Mutating a minibinder against a Leptospiraceae transcriptional repressor

The target was a transcriptional repressor from a Leptospiraceae bacterium, or possibly a single domain of it. The binder was a 63-residue miniprotein with two helices joined by a loop.

Target sequence: MSKLYGKSKREIAELLRSKDIHPTAQRIEMAWCLLSRPQHLSADEIRLMLNQEYEQVSQATVYNNLKLFAKKGVVQELIVSSDRIYYDSNPNPHHHFLDLDTGKIEDIPNCALQISQMNINACIEDVSVIVKGRRKQLDLEQVHP

Starting binder sequence: MTIEEKWALLEKKKAKIYRFHAKMLEKYAKDPSFTPEELAEVKADSKQNLREDLEIAREEVFN

This is the structural model for those sequences.
Amino acid sequence: MSKLYGKSKREIAELLRSKDIHPTAQRIEMAWCLLSRPQHLSADEIRLMLNQEYEQVSQATVYNNLKLFAKKGVVQELIVSSDRIYYDSNPNPHHHFLDLDTGKIEDIPNCALQISQMNINACIEDVSVIVKGRRKQLDLEQVHP
Amino acid sequence: MTIEEKWALLEKKKAKIYRFHAKMLEKYAKDPSFTPEELAEVKADSKQNLREDLEIAREEVFN
Repeated sequence: MSKLYGKSKREIAELLRSKDIHPTAQRIEMAWCLLSRPQHLSADEIRLMLNQEYEQVSQATVYNNLKLFAKKGVVQELIVSSDRIYYDSNPNPHHHFLDLDTGKIEDIPNCALQISQMNINACIEDVSVIVKGRRKQLDLEQVHP
Repeated sequence: MTIEEKWALLEKKKAKIYRFHAKMLEKYAKDPSFTPEELAEVKADSKQNLREDLEIAREEVFN
């Protein structure tokens, strides 16, 4: 069974090469952090994680490498708006829920969303749905009448 | 921002970029899982990356 997360830095370098990305030290560190576990991270969150170990990592550095990673298929890019982009370490196509109260992004089970018909005069190459909403107020105090 | 303040800001950004790259390469120089040939490749690619980062920093300050 292949290792999905927690690759060593050498394994990350090999992954980057396989995607036609020169494995610079900077890129290896970023990919190693992103692919450590299943997660959806913004560029700011990734920069913050890197800055825990290093001096100030350039915002432009992080942004440019993430765009490259998405273009080459290392991560999936989830565009909520022009200034709200998240990077998904899950390699499989799927849909997402954006919690408008917390700002967190969650995966949607395939059975929770069904698109029954598309009348689009085009060759469809990808369908990505972002469901935006608020969790119903379900906590222990509100559930126990 | 004055032109003098822009140059000062750029120098601060460059110093951080240099330190970041140096720290990362030092880490890889100590990693026994990399062969000398693999390390040389990482270093060579990282020099190009460093130059790109420095140019981006200049653009951010002046454009």

The site on the target takes in the stretch from Ser8 to Arg17, the loop from His22 to Thr24 and the helical turn from Ala25 to Glu29. Alongside lie the loop from Tyr54 to Ser58 and the helix carrying Ala60 and Thr61. All structures and binding effects here were computed, and experiments might show something different. Each round mutated the parent sequence, meaning the best design up to that point, and was judged against it.

Round 1 made R19H in the binder's first helix. The starting design could not be placed reliably on the target, so Arg19 had no assignable partners. The mutation left the predicted stability of the complex about the same. The histidine variant was likewise without a dependable binding mode, leaving no contacts to interpret, and it was set aside.

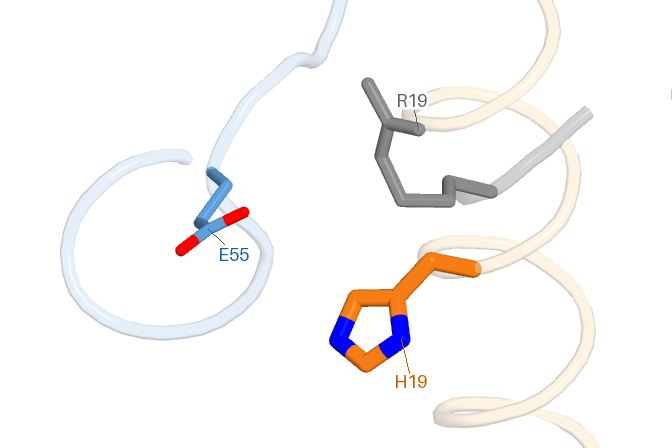
Binder mutation R19H near target Glu55, with the old side chain in gray, the new one in orange and the target in blue. In every panel, a dashed line is a polar contact in that particular model; the text counts only contacts that most of the models share.

Round 2 moved one residue along with F20R, replacing a phenylalanine whose contacts were equally undefined. This was predicted to stabilize the complex. The binder now had a defined position, with Arg20 forming a salt bridge to target Glu55. A long, positive side chain probably suits this polar, acidic loop better than an aromatic ring does. F20R entered the parent sequence.

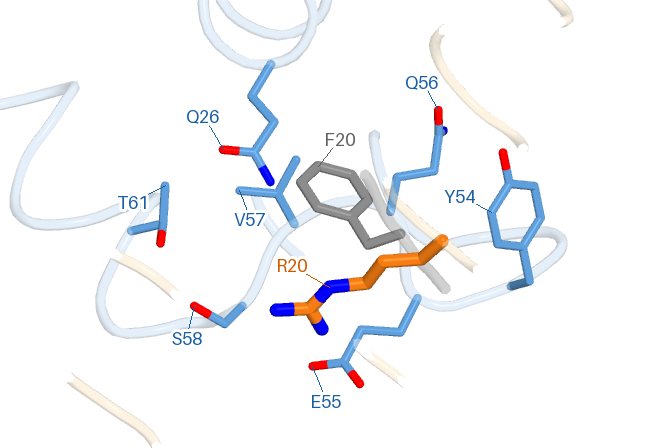
F20R with target Gln26, Thr61 and the loop from Tyr54 to Ser58.

Round 3 combined F34L/I56Y. Phe34, in the binder's loop, had rested against target Lys9 and Arg10, while Ile56 in the second helix met target Ala60. The pair was predicted to destabilize the complex severely and was dropped. The binder no longer settled into a reliable position. Leucine may cover the long stems of lysine and arginine less well than a flat ring, or tyrosine may be too bulky near Ala60, but the effects could not be separated.

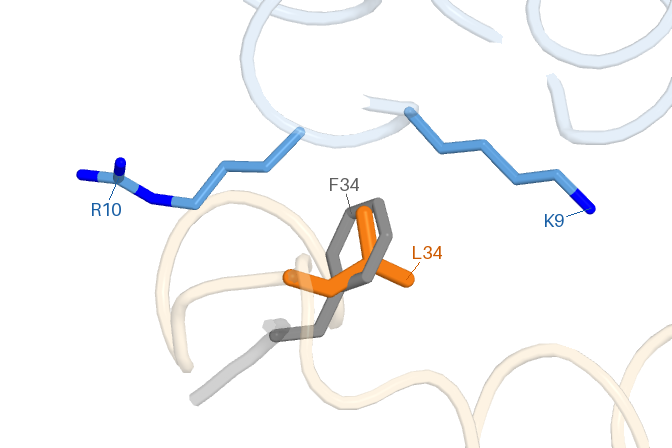
F34L, overlaid on the parent's pose, beside target Lys9 and Arg10.

In round 4, E52K reversed the charge of a second-helix glutamate that only grazed target Arg27. The prediction was a less stable complex, so Glu52 stayed. The lysine put a positive charge close to Arg27, and binder Asp53 lost its hydrogen bond to target Gln26, although binder Arg20 gained packing against target Glu55. Repulsion from the arginine is the likeliest explanation, since charges act on each other without much direct contact.

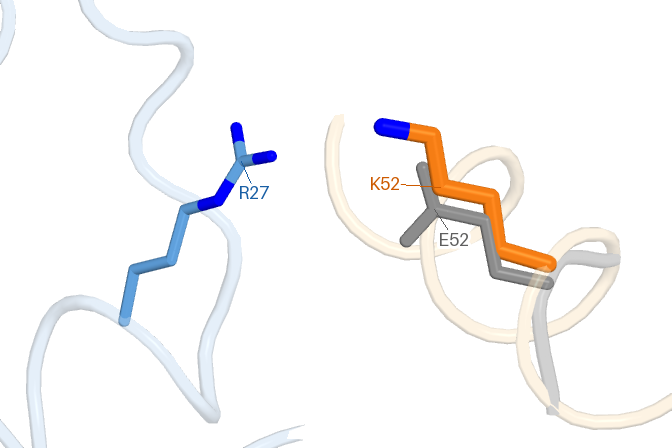
E52K beside target Arg27.

Round 5 tested R20K/F34Q, changing the arginine paired with target Glu55 and the ring lying against target Lys9 and Arg10. A large destabilization was predicted, and neither mutation was kept. No trustworthy placement remained. Lysine preserves the charge but has less reach and hydrogen-bonding capacity than arginine, while glutamine gives up the aromatic surface, and either could have been responsible.

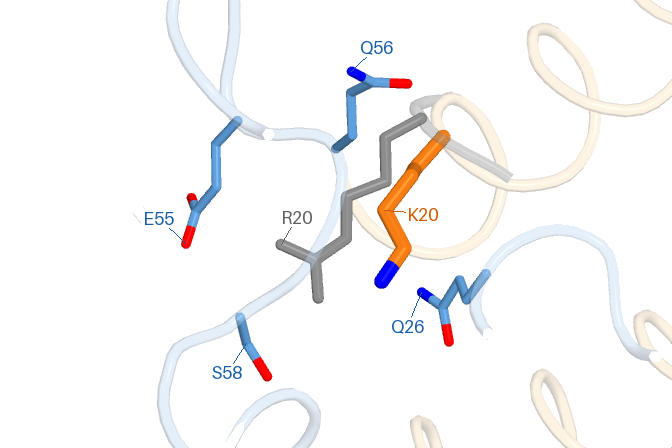
R20K, overlaid on the parent's pose, with target Gln26, Glu55, Gln56 and Ser58.

Round 6 introduced D45Y in the second helix, where the aspartate lay against target His22, Pro23 and Thr24. The mutation was predicted to stabilize the complex and was carried forward. Tyr45 met the same residues, and binder Glu41, a turn away, now settled against target Arg17 and Pro23. An aromatic ring plausibly covers this histidine and proline surface better, without the cost of partly burying a carboxylate.

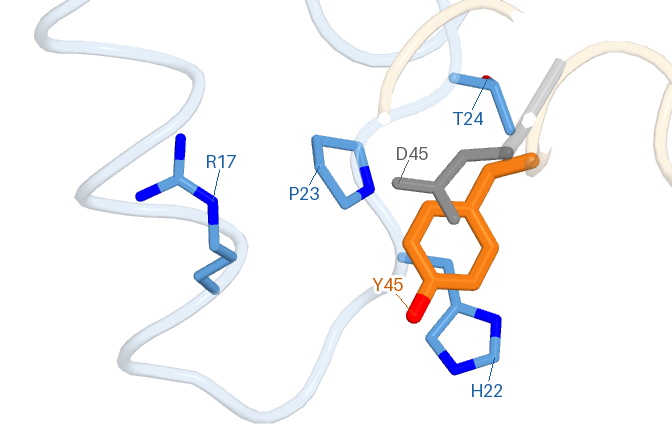
D45Y with target Arg17, His22, Pro23 and Thr24.

In round 7, K16E altered a first-helix lysine that made only glancing contact with target Glu55. Predicted stability hardly moved, and the parent sequence kept Lys16. The glutamate found no lasting partner, which suggests that a side chain here can turn toward solvent at little cost.

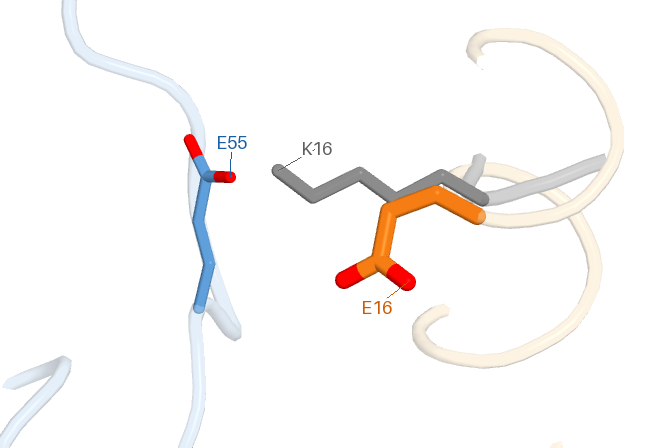
K16E near target Glu55.

Round 8 tried R20Q/Y45M. Binder Arg20 lay along target Glu55, Gln56 and Ser58 while holding its salt bridge, and Tyr45 covered the target's His22 to Thr24 loop. Together the mutations were predicted to destabilize the complex, and they were discarded. Gln20 hydrogen-bonded to the Glu55 backbone and touched Gln56, while Met45 kept the tyrosine's partners. Elsewhere, binder Tyr28 traded packing against target Glu29 for a bond to its backbone, and binder Asp53 let go of target Gln26. The missing salt bridge is a reasonable suspect, though losing the ring may also have mattered.

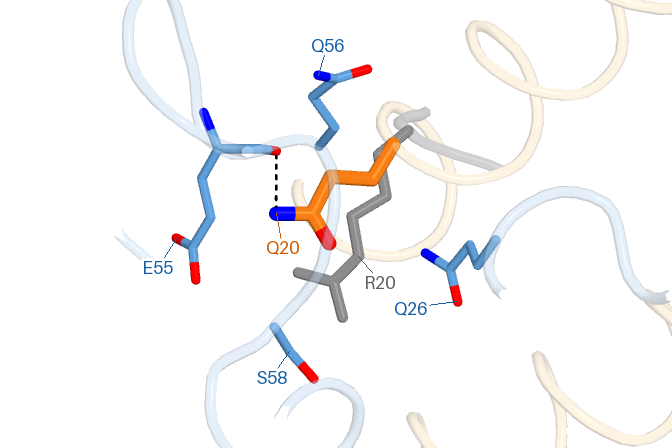
R20Q with target Gln26, Glu55, Gln56 and Ser58.

Round 9 placed E41I/N49R in the second helix. Glu41 had touched target Pro23 and formed a salt bridge with target Arg17, and Asn49 had sat against target Thr24 and Gln26. The modelled complex was strongly destabilized, so the parent sequence stood. The variant's position on the target was too uncertain to read. Isoleucine cannot pair with Arg17, and the new arginine would bring bulk and positive charge near target Arg27, so both may have contributed.

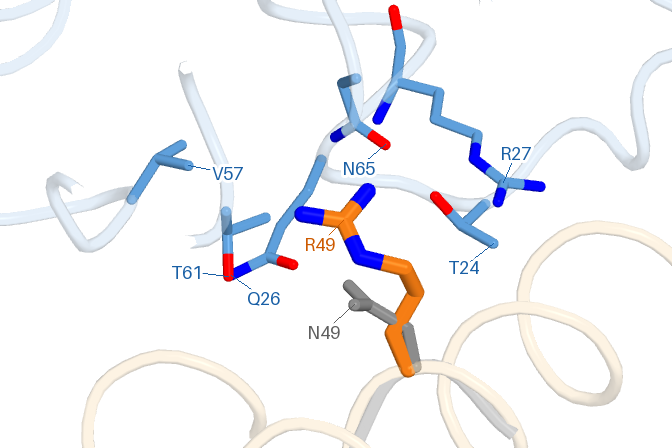
N49R, overlaid on the parent's pose, among target Thr24, Gln26, Arg27, Val57, Thr61 and Asn65.

Round 10 changed both helices with Y28F/V42F. Binder Tyr28 nestled among target Lys9, Ala25, Ile28 and Glu29, hydrogen-bonding to the glutamate, and Val42 touched target Ala25 and Ile28. This combination was predicted to destabilize the complex and was not retained. Binder Phe28 lost contact with Glu29, while Phe42 reached target Ala13, Pro23 and Ile28. Binder His21 and Ser33 gained hydrogen bonds, but binder Glu38 and Glu41 lost their packing against target Arg10 and Pro23, respectively. The missing hydroxyl could explain the result, as could a shift forced by the larger residue at 42.

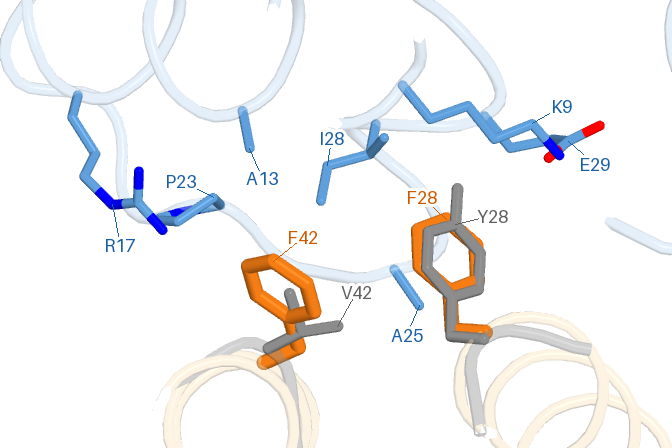
Y28F/V42F with target Lys9, Ala13, Pro23, Ala25, Ile28 and Glu29.

Round 11 brought S33E/N49E. Ser33 in the binder's loop just brushed target Arg10, and Asn49 lay against target Thr24 and Gln26. The complex was predicted to be more stable, and both mutations joined the parent sequence. Glu33 hydrogen-bonded to target Ser8 and leaned on Arg10, Glu49 added hydrogen bonds to Thr24 and the Gln26 backbone, and binder Phe34 reached target Ala13. Both glutamates sat near the start of a target helix, where exposed backbone amides tend to welcome negative charge. That may explain the gain, though this round alone could not divide the credit.

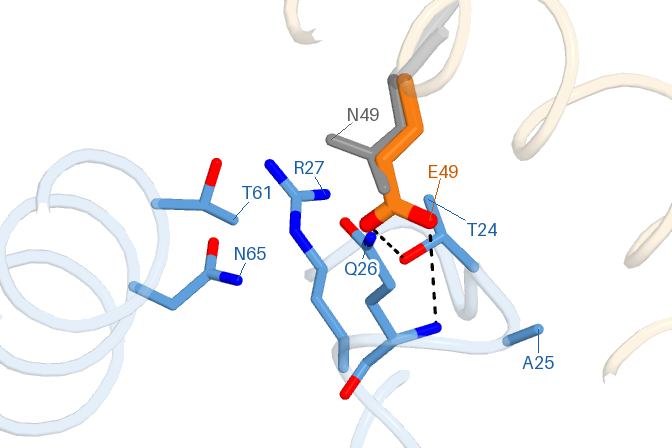
N49E with target Thr24, Ala25, Gln26, Arg27, Thr61 and Asn65.

Round 12 paired Y28F/S46W. Binder Tyr28 still bonded to target Glu29, and Ser46 in the second helix bonded to the backbone of target Ala25. The predicted destabilization was large, and the variant was abandoned. Phe28 kept its packing without the hydrogen bond, Trp46 found no steady contact, and binder Phe34 and Asp53 lost their links to target Ala13 and Gln26. Tryptophan probably cannot fit where serine approaches the backbone so closely. However, Y28F was never tested alone, so its share remained unknown.

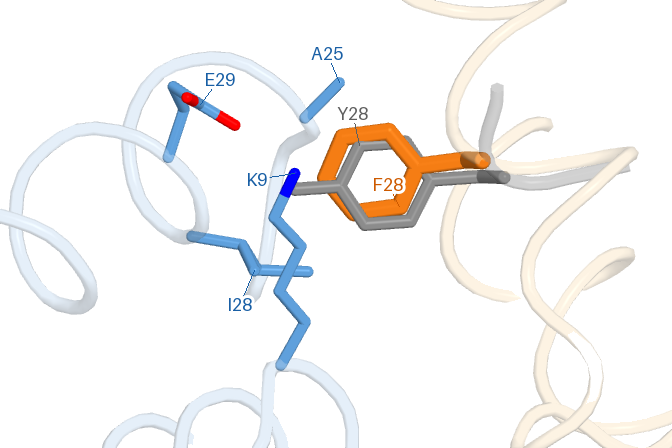
Y28F with target Lys9, Ala25, Ile28 and Glu29.

In round 13, M24L replaced a first-helix methionine that contacted target Ala25, Gln26, Glu29 and Gln56. Leucine was predicted to stabilize the complex and was adopted. It kept those partners except Gln56, while binder Phe34 lost target Ala13 and binder Glu49 lost its bond to the Gln26 backbone. These contacts do not explain the gain. Possibly the less flexible leucine pays a smaller price for being held in place.

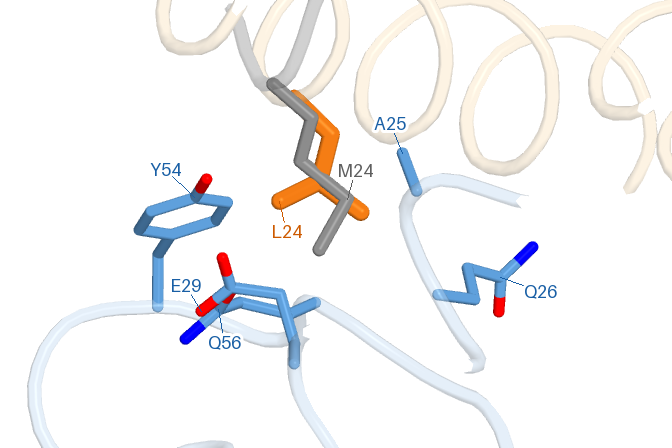
M24L with target Ala25, Gln26, Glu29, Tyr54 and Gln56.

Round 14 made the reversion E49N, at a glutamate that was packed against and hydrogen-bonded to target Thr24 and Gln26. Restoring asparagine was predicted to destabilize the complex, so Glu49 remained. Asn49 held on to Gln26 but no longer reached Thr24. This isolated position 49 and suggested that glutamate's extra length, its charge or both were useful in their own right.

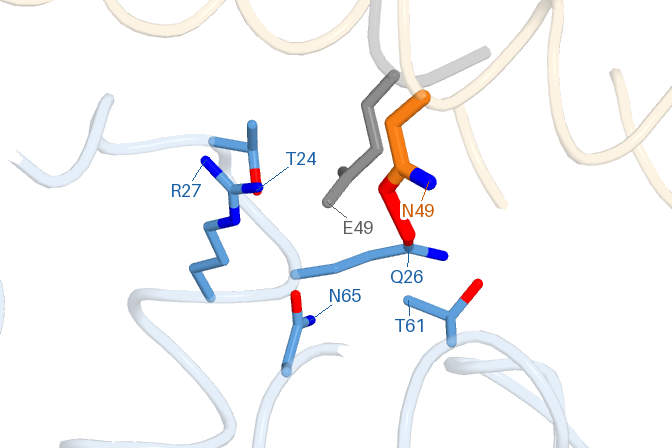
E49N with target Thr24, Gln26, Arg27, Thr61 and Asn65.

Round 15 tested T35S at a binder loop residue with no persistent target contact. The predicted effect was neutral, and Thr35 was left in place. Serine made no steady contact either, so the threonine's methyl group apparently mattered little to the interface.

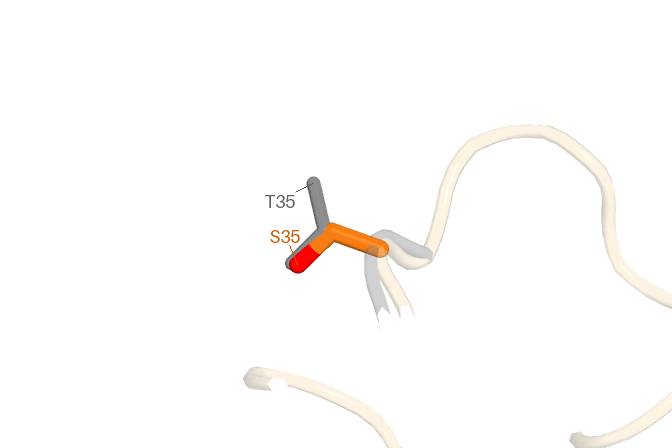
T35S, with no target residue close enough to be drawn.

In round 16, V42I enlarged the binder valine that touched target Ala25 and Ile28. The complex was predicted to be about as stable as before, and the mutation was not taken up. Isoleucine met the same residues, so there seemed to be room for an extra carbon but no reward for it.

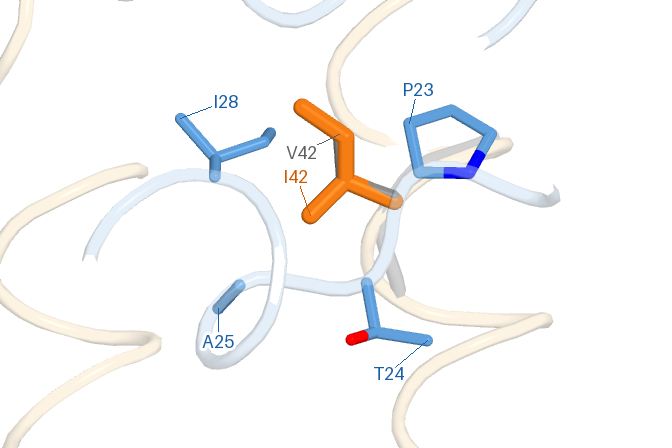
V42I with target Pro23, Thr24, Ala25 and Ile28.

Round 17 put L24E/K27H into the first helix. Leu24 lay against target Ala25, Gln26 and Glu29, and Lys27 formed a salt bridge with Glu29 while sitting near the like charge of target Lys9. The pair was predicted to destabilize the complex greatly and was rejected. Glu24 now touched target Ala25 and Tyr54, and His27 hydrogen-bonded to Lys9 but gave up the salt bridge. Binder Phe34 regained target Ala13, whereas binder Lys16 and Arg20 lost their salt bridges to target Glu55. Adding an acid near Glu29 while removing its positive partner probably unsettled the whole helix.

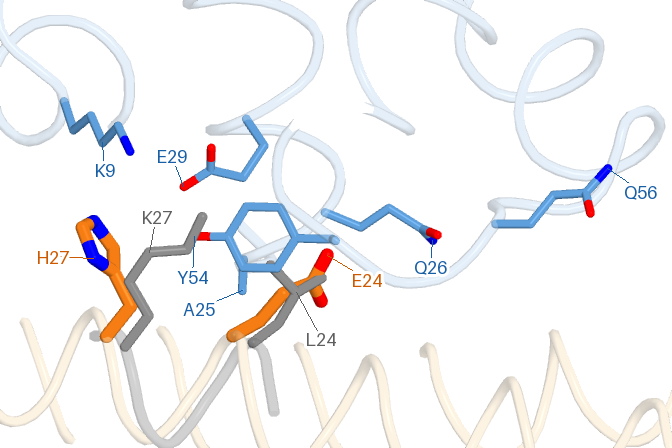
L24E/K27H with target Lys9, Ala25, Gln26, Glu29, Tyr54 and Gln56.

Round 18 made E60Y near the end of the second helix, where the glutamate only skimmed target Ala60. Predicted stability was essentially unchanged, and Glu60 was kept. The tyrosine made no lasting contact, probably because it lay at the rim of the site. Binder Asp53 lost its bond to target Gln26 without evident cost, a reason for caution in blaming that bond in earlier rounds.

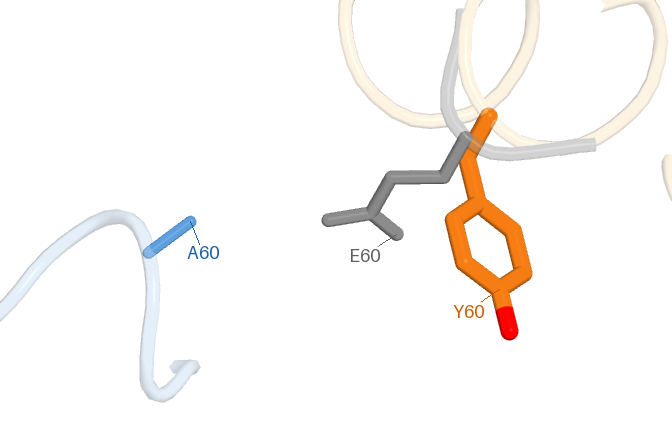
E60Y near target Ala60.

The best design was the one produced in round 13, carrying F20R/M24L/S33E/D45Y/N49E. It was predicted to form a far more stable complex than the starting binder, and its interface was modelled with confidence.

Final binder sequence: MTIEEKWALLEKKKAKIYRRHAKLLEKYAKDPEFTPEELAEVKAYSKQELREDLEIAREEVFN

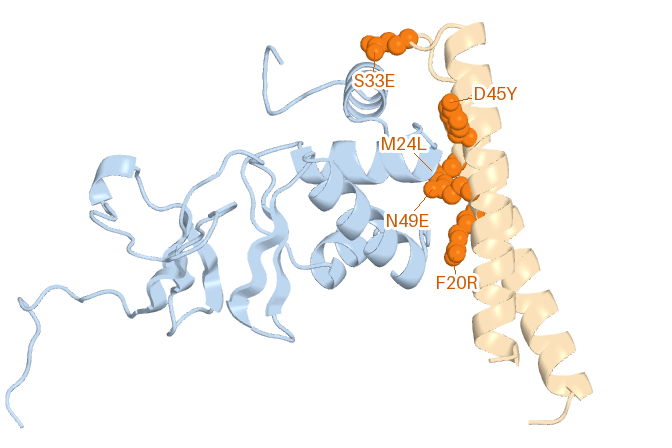
The whole final complex, with the target in pale blue, the binder in pale orange and the side chains that differ from the start as orange spheres.

For this target, the predictions favored a snug, largely nonpolar center, with binder Leu24, Tyr28 and Val42 gathered around target Ala25. Leucine was preferred to methionine at 24, and valine or isoleucine served about equally at 42. Next to this center they favored tyrosine over aspartate at 45, covering the target's His22 to Thr24 loop, and glutamate at 49, long enough to hydrogen-bond with target Thr24 and Gln26. The binder's small Ser46 bonded to the Ala25 backbone, its Tyr28 to target Glu29, and its His21 and Asp53 to Gln26.

Around the edge, the predictions favored complementary charge, most clearly arginine at 20 facing target Glu55. The best model also set binder Lys27 against target Glu29, binder Glu41 against target Arg17, and binder Glu33, Phe34 and Glu38 around target Arg10, although none of these was tested singly. Binder positions 16, 35 and 60 were indifferent to the substitutions tried. The clearest thing to avoid was positive charge near target Arg27. On the less direct evidence of paired mutations, the predictions also argued against an acid at 24, bulky rings at 42 or 46, and removing the ring of Phe34 or the hydroxyl of Tyr28.